# Minibinder variants against nitrogen regulatory protein P-II

The target was nitrogen regulatory protein P-II.

Target sequence: MPTSLIVSIVRKGWGDTVLTASKKAGAHGGTVMLGRGVGIHENQSILGIAIEPEKEIVLTLVYTDAADAILDAIVTAAKLDEPGNGLAFVVPVSRLEGVPHVLGHGGDKSA

Starting binder: MDLQIILNILASQAGETVEIPVKGVEEDKIYVYDLPNEEAGTVTRLTITKKNGKPTVKVEEFPQ

Here is the predicted structure of the unmutated complex.
Amino acid sequence: MPTSLIVSIVRKGWGDTVLTASKKAGAHGGTVMLGRGVGIHENQSILGIAIEPEKEIVLTLVYTDAADAILDAIVTAAKLDEPGNGLAFVVPVSRLEGVPHVLGHGGDKSA
Amino acid sequence: MDLQIILNILASQAGETVEIPVKGVEEDKIYVYDLPNEEAGTVTRLTITKKNGKPTVKVEEFPQ
């Protein structure tokens, strides 16, 4: 069962919207955490300029064959096609076979 | 799903640059985000760039 991780980085207050949309599109679960943007402009960095609004980061585990559809749902719900609303991307987590994942394969809930 | 496990999955990509599907990333801009992993005492840093139309993510892990 190949699994992918969708990472969505959105403005404060939008994490729940992303999580809800991902579940509606078939994601089994996800979590929202706080993070910080660090040097998000080509001419800005943390060395001399603090560039932080807080960001909400939504981590969504999905089956790889569903990732594109779920990503599209997230993009629509959070309007990521508009500049400045955030970004989302897909990281492959496992392959069709191979070694066991570090994912909990029987207890896949977070509490 | 345990947040620690998810963060460890990201950290396992450390040292690699992976071409990824992405939305919301502009050409020739650098996006850096820090994801703290308090249980491991580390920070996972994601650097997302798009160059020549190819979006990539670089994953780094630092002790904290």

All structures and binding changes described here were predicted by computation, and none was measured.

## The helix and the loop around position 23

The first step, Ile6→Leu with Gln13→Lys, was expected to help binding greatly and gave the working design. In the binder's helix, Leu6 kept target Leu59 but let go of Leu5. Lys13 lay against target Val91 and hydrogen-bonded to the Pro92 backbone, both of which glutamine had only grazed. Either mutation could account for the gain.

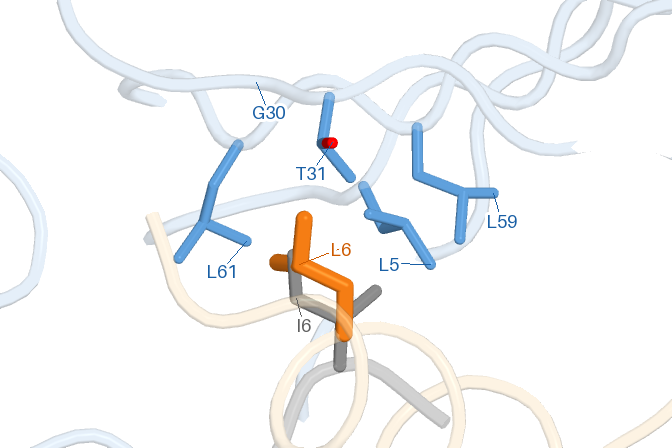
Ile6→Leu near target Leu5, Leu59 and Leu61, with the old side chain gray, the new one orange and target residues blue. The close-ups each come from a single predicted structure, whose polar contacts are dashed; the text counts only contacts that most of the models share.

Lys23→Met with Leu35→Trp was expected to hurt severely and was dropped. Loop residue Lys23 had touched target Leu71 and Val75, and strand residue Leu35 target Met33 and Ile57. The variant could not be placed reliably on the target, so its contacts offered no explanation.

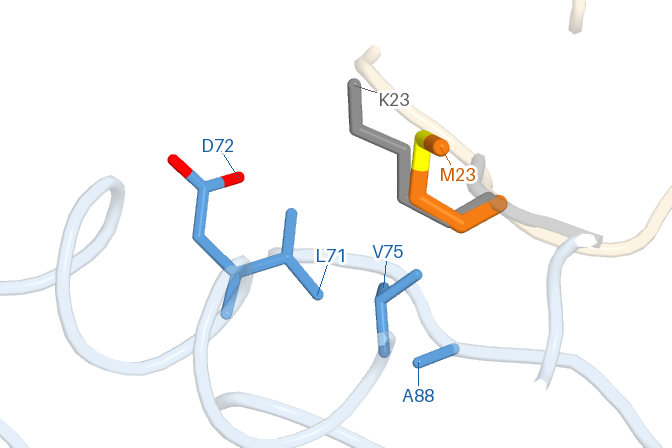
Lys23→Met with target Leu71, Asp72, Val75 and Ala88.

Ile20→Val and Lys23→Arg, together expected to help, were both kept. Arg23 preserved lysine's contacts and added salt bridges to target Asp72 and Asp81, plausibly because its broad guanidinium group could span both acids. Val20 extended its contacts from target Phe89 to Val90 and Val91, so it may also have contributed.

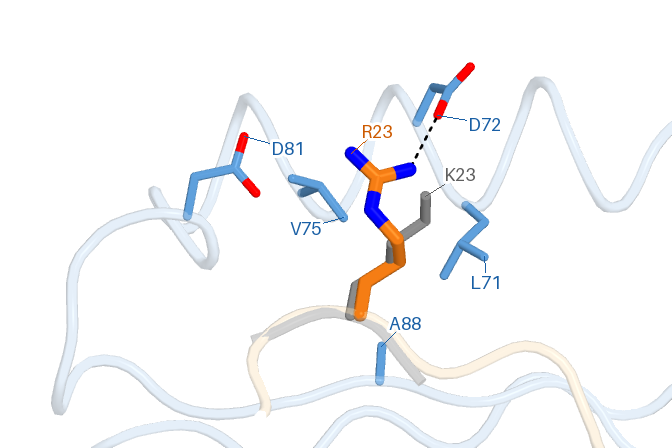
Lys23→Arg with target Leu71, Asp72, Val75 and Asp81.

Pairing Leu6→Ile with Arg23→Asn was expected to hurt badly, and the working design stood. The short, neutral asparagine lost both salt bridges, target Leu71 and a backbone hydrogen bond to target Ala88. Ile6 touched more of the target than leucine had, but binder Leu7 lost target Met33 and Leu59.

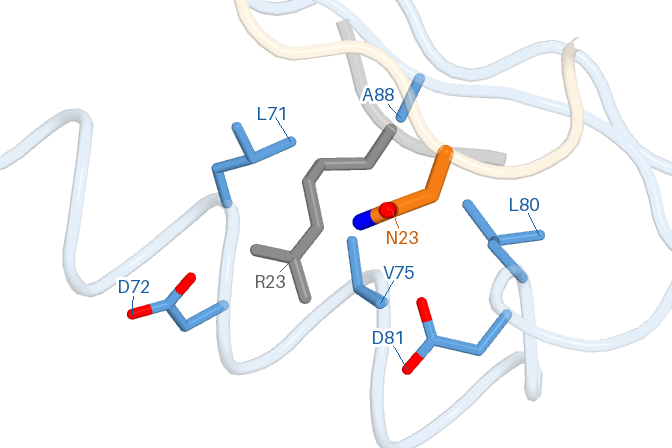
Arg23→Asn with target Asp72, Val75, Asp81 and Ala88.

## The strands and the helix face

Ser12→Asn with Tyr33→Val was expected to hurt and was not retained. On the binder's second strand, Tyr33 had spanned target Ile9, Gly37, Lys55 and Leu87, whereas valine reached only the first. That loss probably outweighed the new hydrogen bond from Asn12 to the backbone of target Glu97.

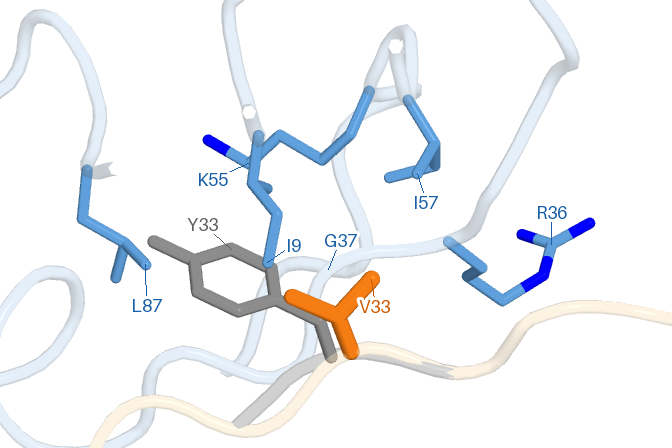
Tyr33→Val with target Ile9, Gly37, Lys55 and Leu87.

The next step, Leu3→Tyr with Val22→Trp, was expected to hurt greatly and was discarded. Tyr3 added target Leu59, and Trp22 stayed on target Phe89. However, binder Leu7 lost target Met33 and Leu59, and binder Ile9 lost target Leu5, suggesting that added bulk unsettled the helix.

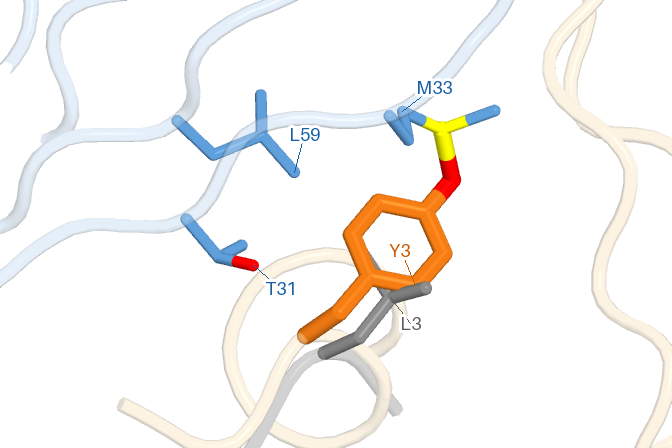
Leu3→Tyr with target Thr31, Met33 and Leu59.

Tyr33→Ala and Ile48→Gln were jointly expected to hurt severely, and neither was kept. Alanine gave up nearly all of the tyrosine's packing. On the third strand, Ile48 had covered target Leu87 and Phe89, while polar glutamine merely brushed Phe89. Two hydrophobic patches thus lost cover at once.

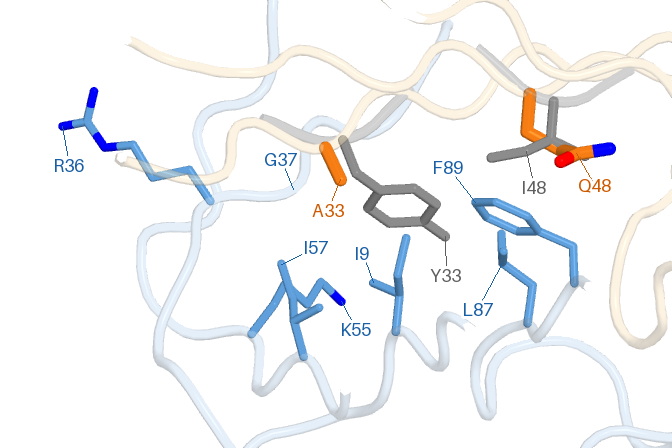
Tyr33→Ala and Ile48→Gln with target Ile9, Lys55, Leu87 and Phe89.

Ile9→Leu with Ala14→Ser was expected to hurt and was set aside. Binder Ile9 had touched target Leu5, Val93 and Glu97, but leucine held only Val93. Position 14 made no lasting contact either way, so side-chain shape at position 9 seemed the likelier cause.

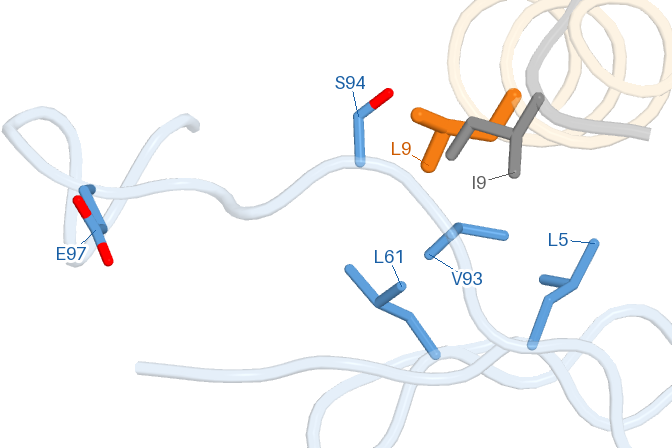
Binder Ile9→Leu with target Leu5, Val93 and Glu97.

Combining Ile5→Leu with Asp34→Glu was expected neither to help nor to hurt, leaving the working design unchanged. Leu5 of the binder reached target Val102. Glu34 kept the backbone hydrogen bond to target Arg36 and added a salt bridge to it. These extra contacts brought no predicted benefit.

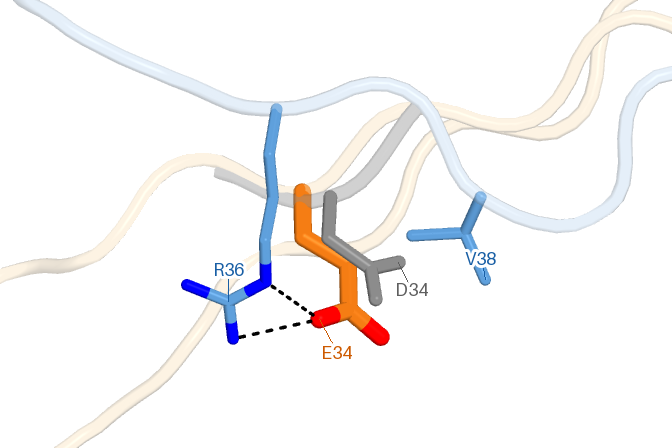
Asp34→Glu with target Arg36 and Val38.

Leu7→Glu, Ile9→Arg and Val22→Met were together expected to hurt greatly and were dropped. Glu7 no longer held target Met33 and Leu59. Arg9 left target Leu5 and bonded to the Pro92 backbone, displacing binder Lys13 from that role, while Met22 remained on target Phe89. Charges probably suited this hydrophobic helix face poorly.

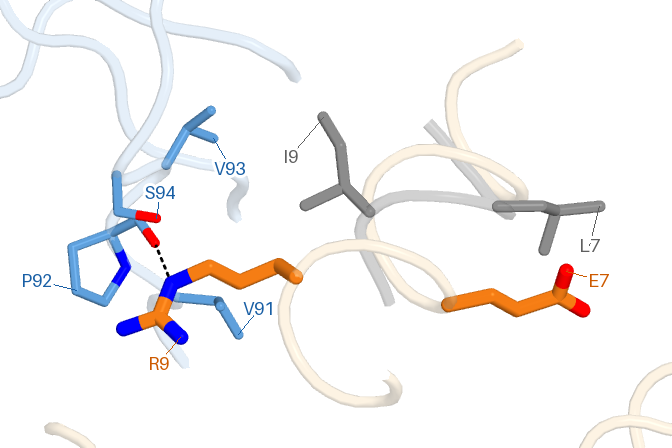
Ile9→Arg and Leu7→Glu, with the old binder overlaid on the new pose and target Val91, Pro92 and Val93 drawn.

Tyr31→His with Val57→Ser was expected to hurt badly and went no further. His31 still met target Leu87, and Ser57 target Phe89, although binder Ile9 and Val20 lost contacts. The local contacts did not explain the size of the drop; smaller, more polar side chains may have buried this surface less well.

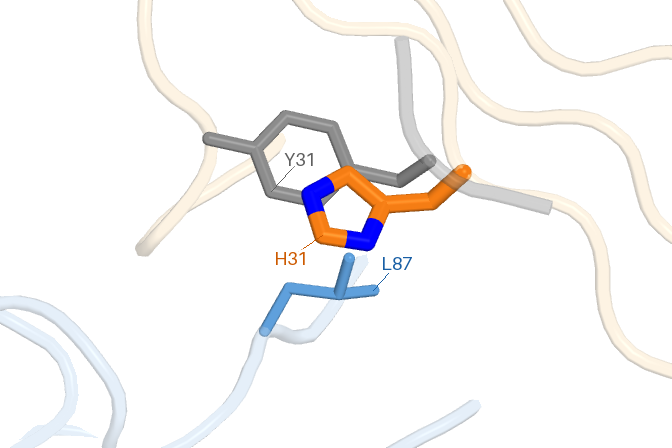
Tyr31→His with target Leu87.

## The N-terminus, the strand edge and the loop

Met1→Ser with Val32→Ile was expected to help, and both entered the working design. Ser1 gave up methionine's contacts with target Gly29 and Gly30. Ile32 kept valine's packing and backbone hydrogen bond with target Val38. The contacts left the improvement unexplained.

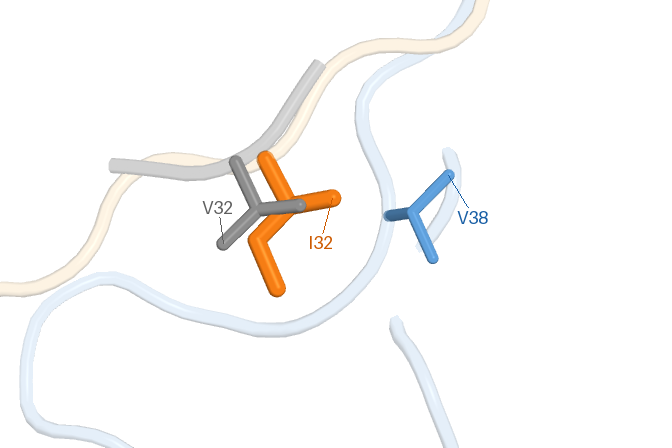
Val32→Ile with target Val38.

Arg23→Val plus Tyr33→Ile, expected to hurt severely, was not carried forward. Val23 retained the backbone bond to target Ala88 but could form no salt bridges, and Ile33 touched only target Ile9. Hydrophobicity alone appeared to be no substitute for the reach and chemistry of the original pair.

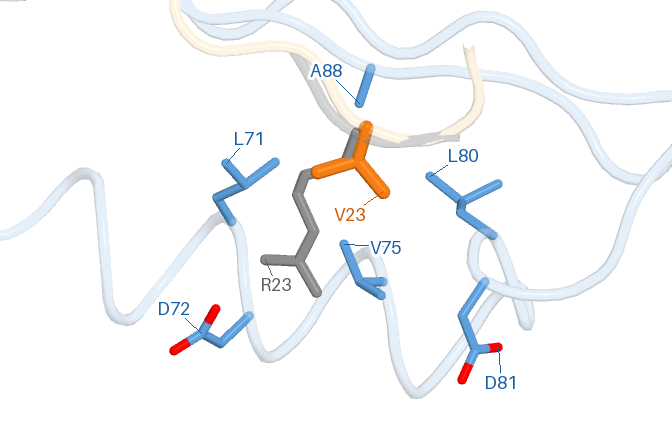
Arg23→Val with target Asp72, Val75, Leu80, Asp81 and Ala88.

Asp2→Glu with Thr44→Ile was expected to make little difference and was not adopted. Glu2 gained a hydrogen bond to the backbone of target Gly30, while position 44 had no stable contact in either form. Gains and losses elsewhere, around target residues 38–43, may have balanced out.

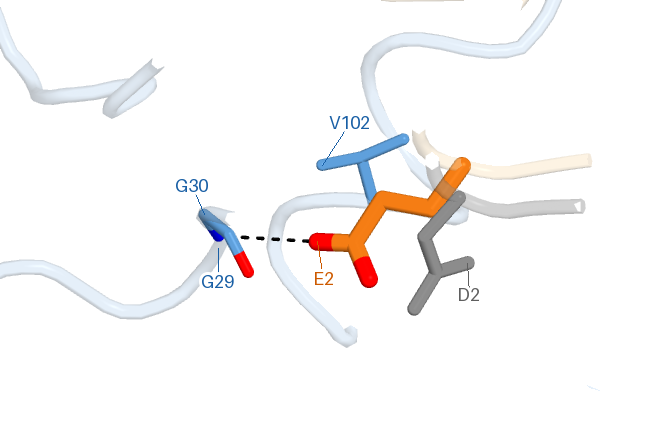
Asp2→Glu with target Gly29, Gly30 and Val102.

A step combining Val18→Leu, Ile32→Val and Thr44→Ile was expected to help and became the working design. On the first strand, the longer Leu18 settled against target Val91, which valine had scarcely reached. Val32 held target Val38 as before, and Ile44 still made no lasting contact. Leu18 was a plausible contributor, though no variant isolated it.

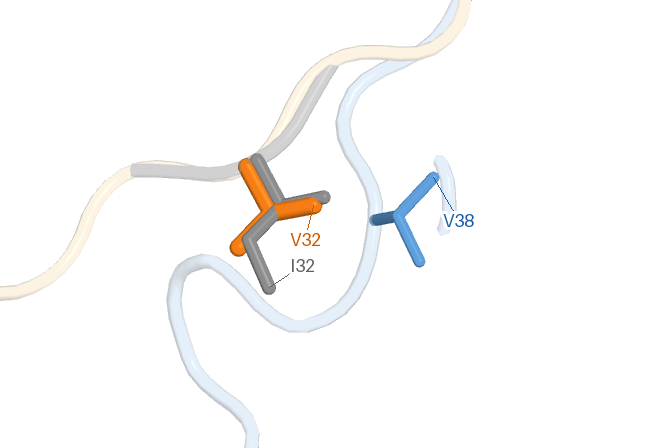
Ile32→Val with target Val38.

Arg23→Tyr, Val32→Leu and Leu35→Tyr were expected to hurt greatly as a set and were discarded. Tyr23 kept target Leu71 and Val75 but lost both salt bridges. Leu32 moved its backbone bond from target Val38 to Ile40, and Tyr35 left target Met33, suggesting that the strand had shifted as well.

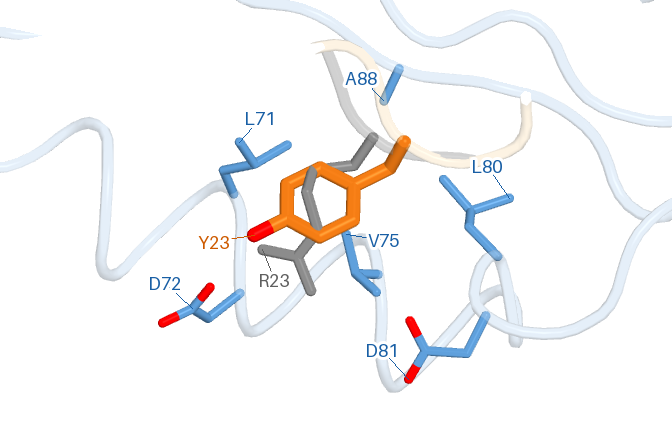
Arg23→Tyr with target Leu71, Asp72, Val75 and Asp81.

With Val22→Leu and Asp34→Glu, binding was expected to stay about the same, and neither was kept. Leu22 rested on target Phe89 as valine had. Glu34 again formed a salt bridge with target Arg36, perhaps one too exposed to water to matter.

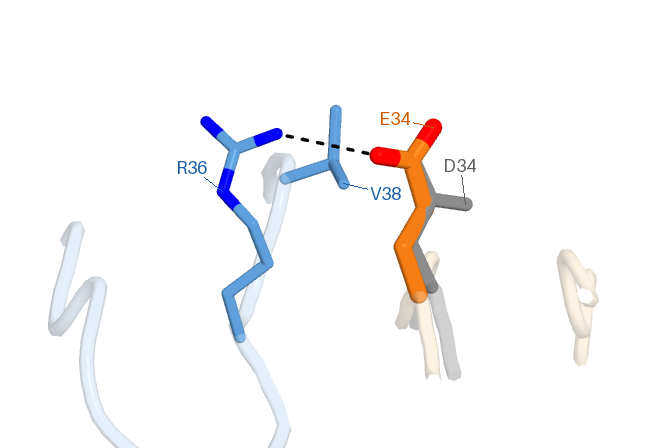
Asp34→Glu beside target Arg36 and Val38.

Leu6→Ala with Pro21→Lys was expected to have little effect, so the working design stood. Ala6 kept target Leu5 and Leu59 but lost Leu61. Lys21 preserved the backbone bond to target Val90, touched Leu71 and formed a salt bridge with Asp68. The mutations may have been neutral individually or may have offset each other.

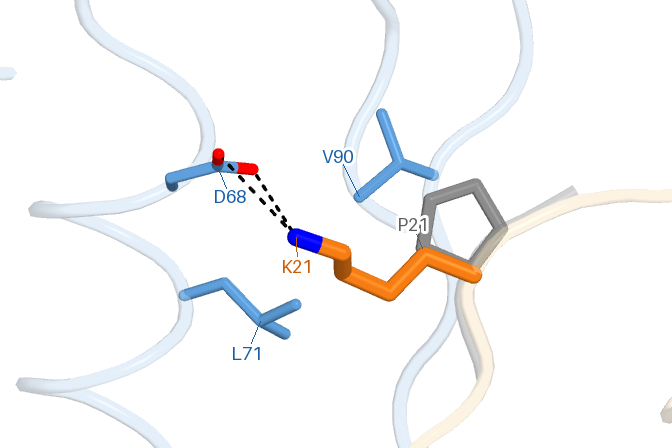
Pro21→Lys with target Asp68, Leu71 and Val90.

## The whole interface

The best-ranked variant carried Met1→Ser, Ile6→Leu, Gln13→Lys, Val18→Leu, Ile20→Val, Lys23→Arg and Thr44→Ile. It was predicted to bind far better than the starting binder, with a confidently modelled interface.

Final binder: SDLQILLNILASKAGETLEVPVRGVEEDKIYVYDLPNEEAGTVIRLTITKKNGKPTVKVEEFPQ

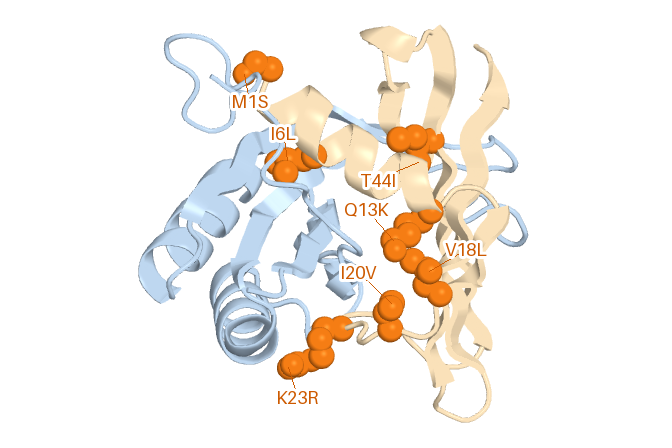
The final complex, with the target pale blue, the binder pale orange and side chains that differ from the start as orange spheres.

Because mutations came in groups, the preferences at single positions were inferred. The predictions favored arginine at binder position 23, lying across target Leu71 and Val75 and pairing with Asp72 and Asp81. They also favored tyrosine at 33, flanked by backbone bonds from positions 32 and 34 to target Val38 and Arg36.

On the binder's helix, they favored aliphatic residues at 3, 6, 7, 9 and 10, facing the target surface around Leu5, Met33 and Leu59. The best design also placed Lys13 and Leu18 against target Val91, Leu35 against target Met33 and Ile57, and Val22, Tyr31, Ile48 and Val57 over target Leu87 and Phe89.

The predictions disfavored variants with a neutral residue at binder position 23, a smaller one at 33, charges at 7 and 9, more polar residues at 31, 48 and 57, or bulky aromatics at 3, 22 and 35. Extra salt bridges from positions 21 and 34 came with no expected gain.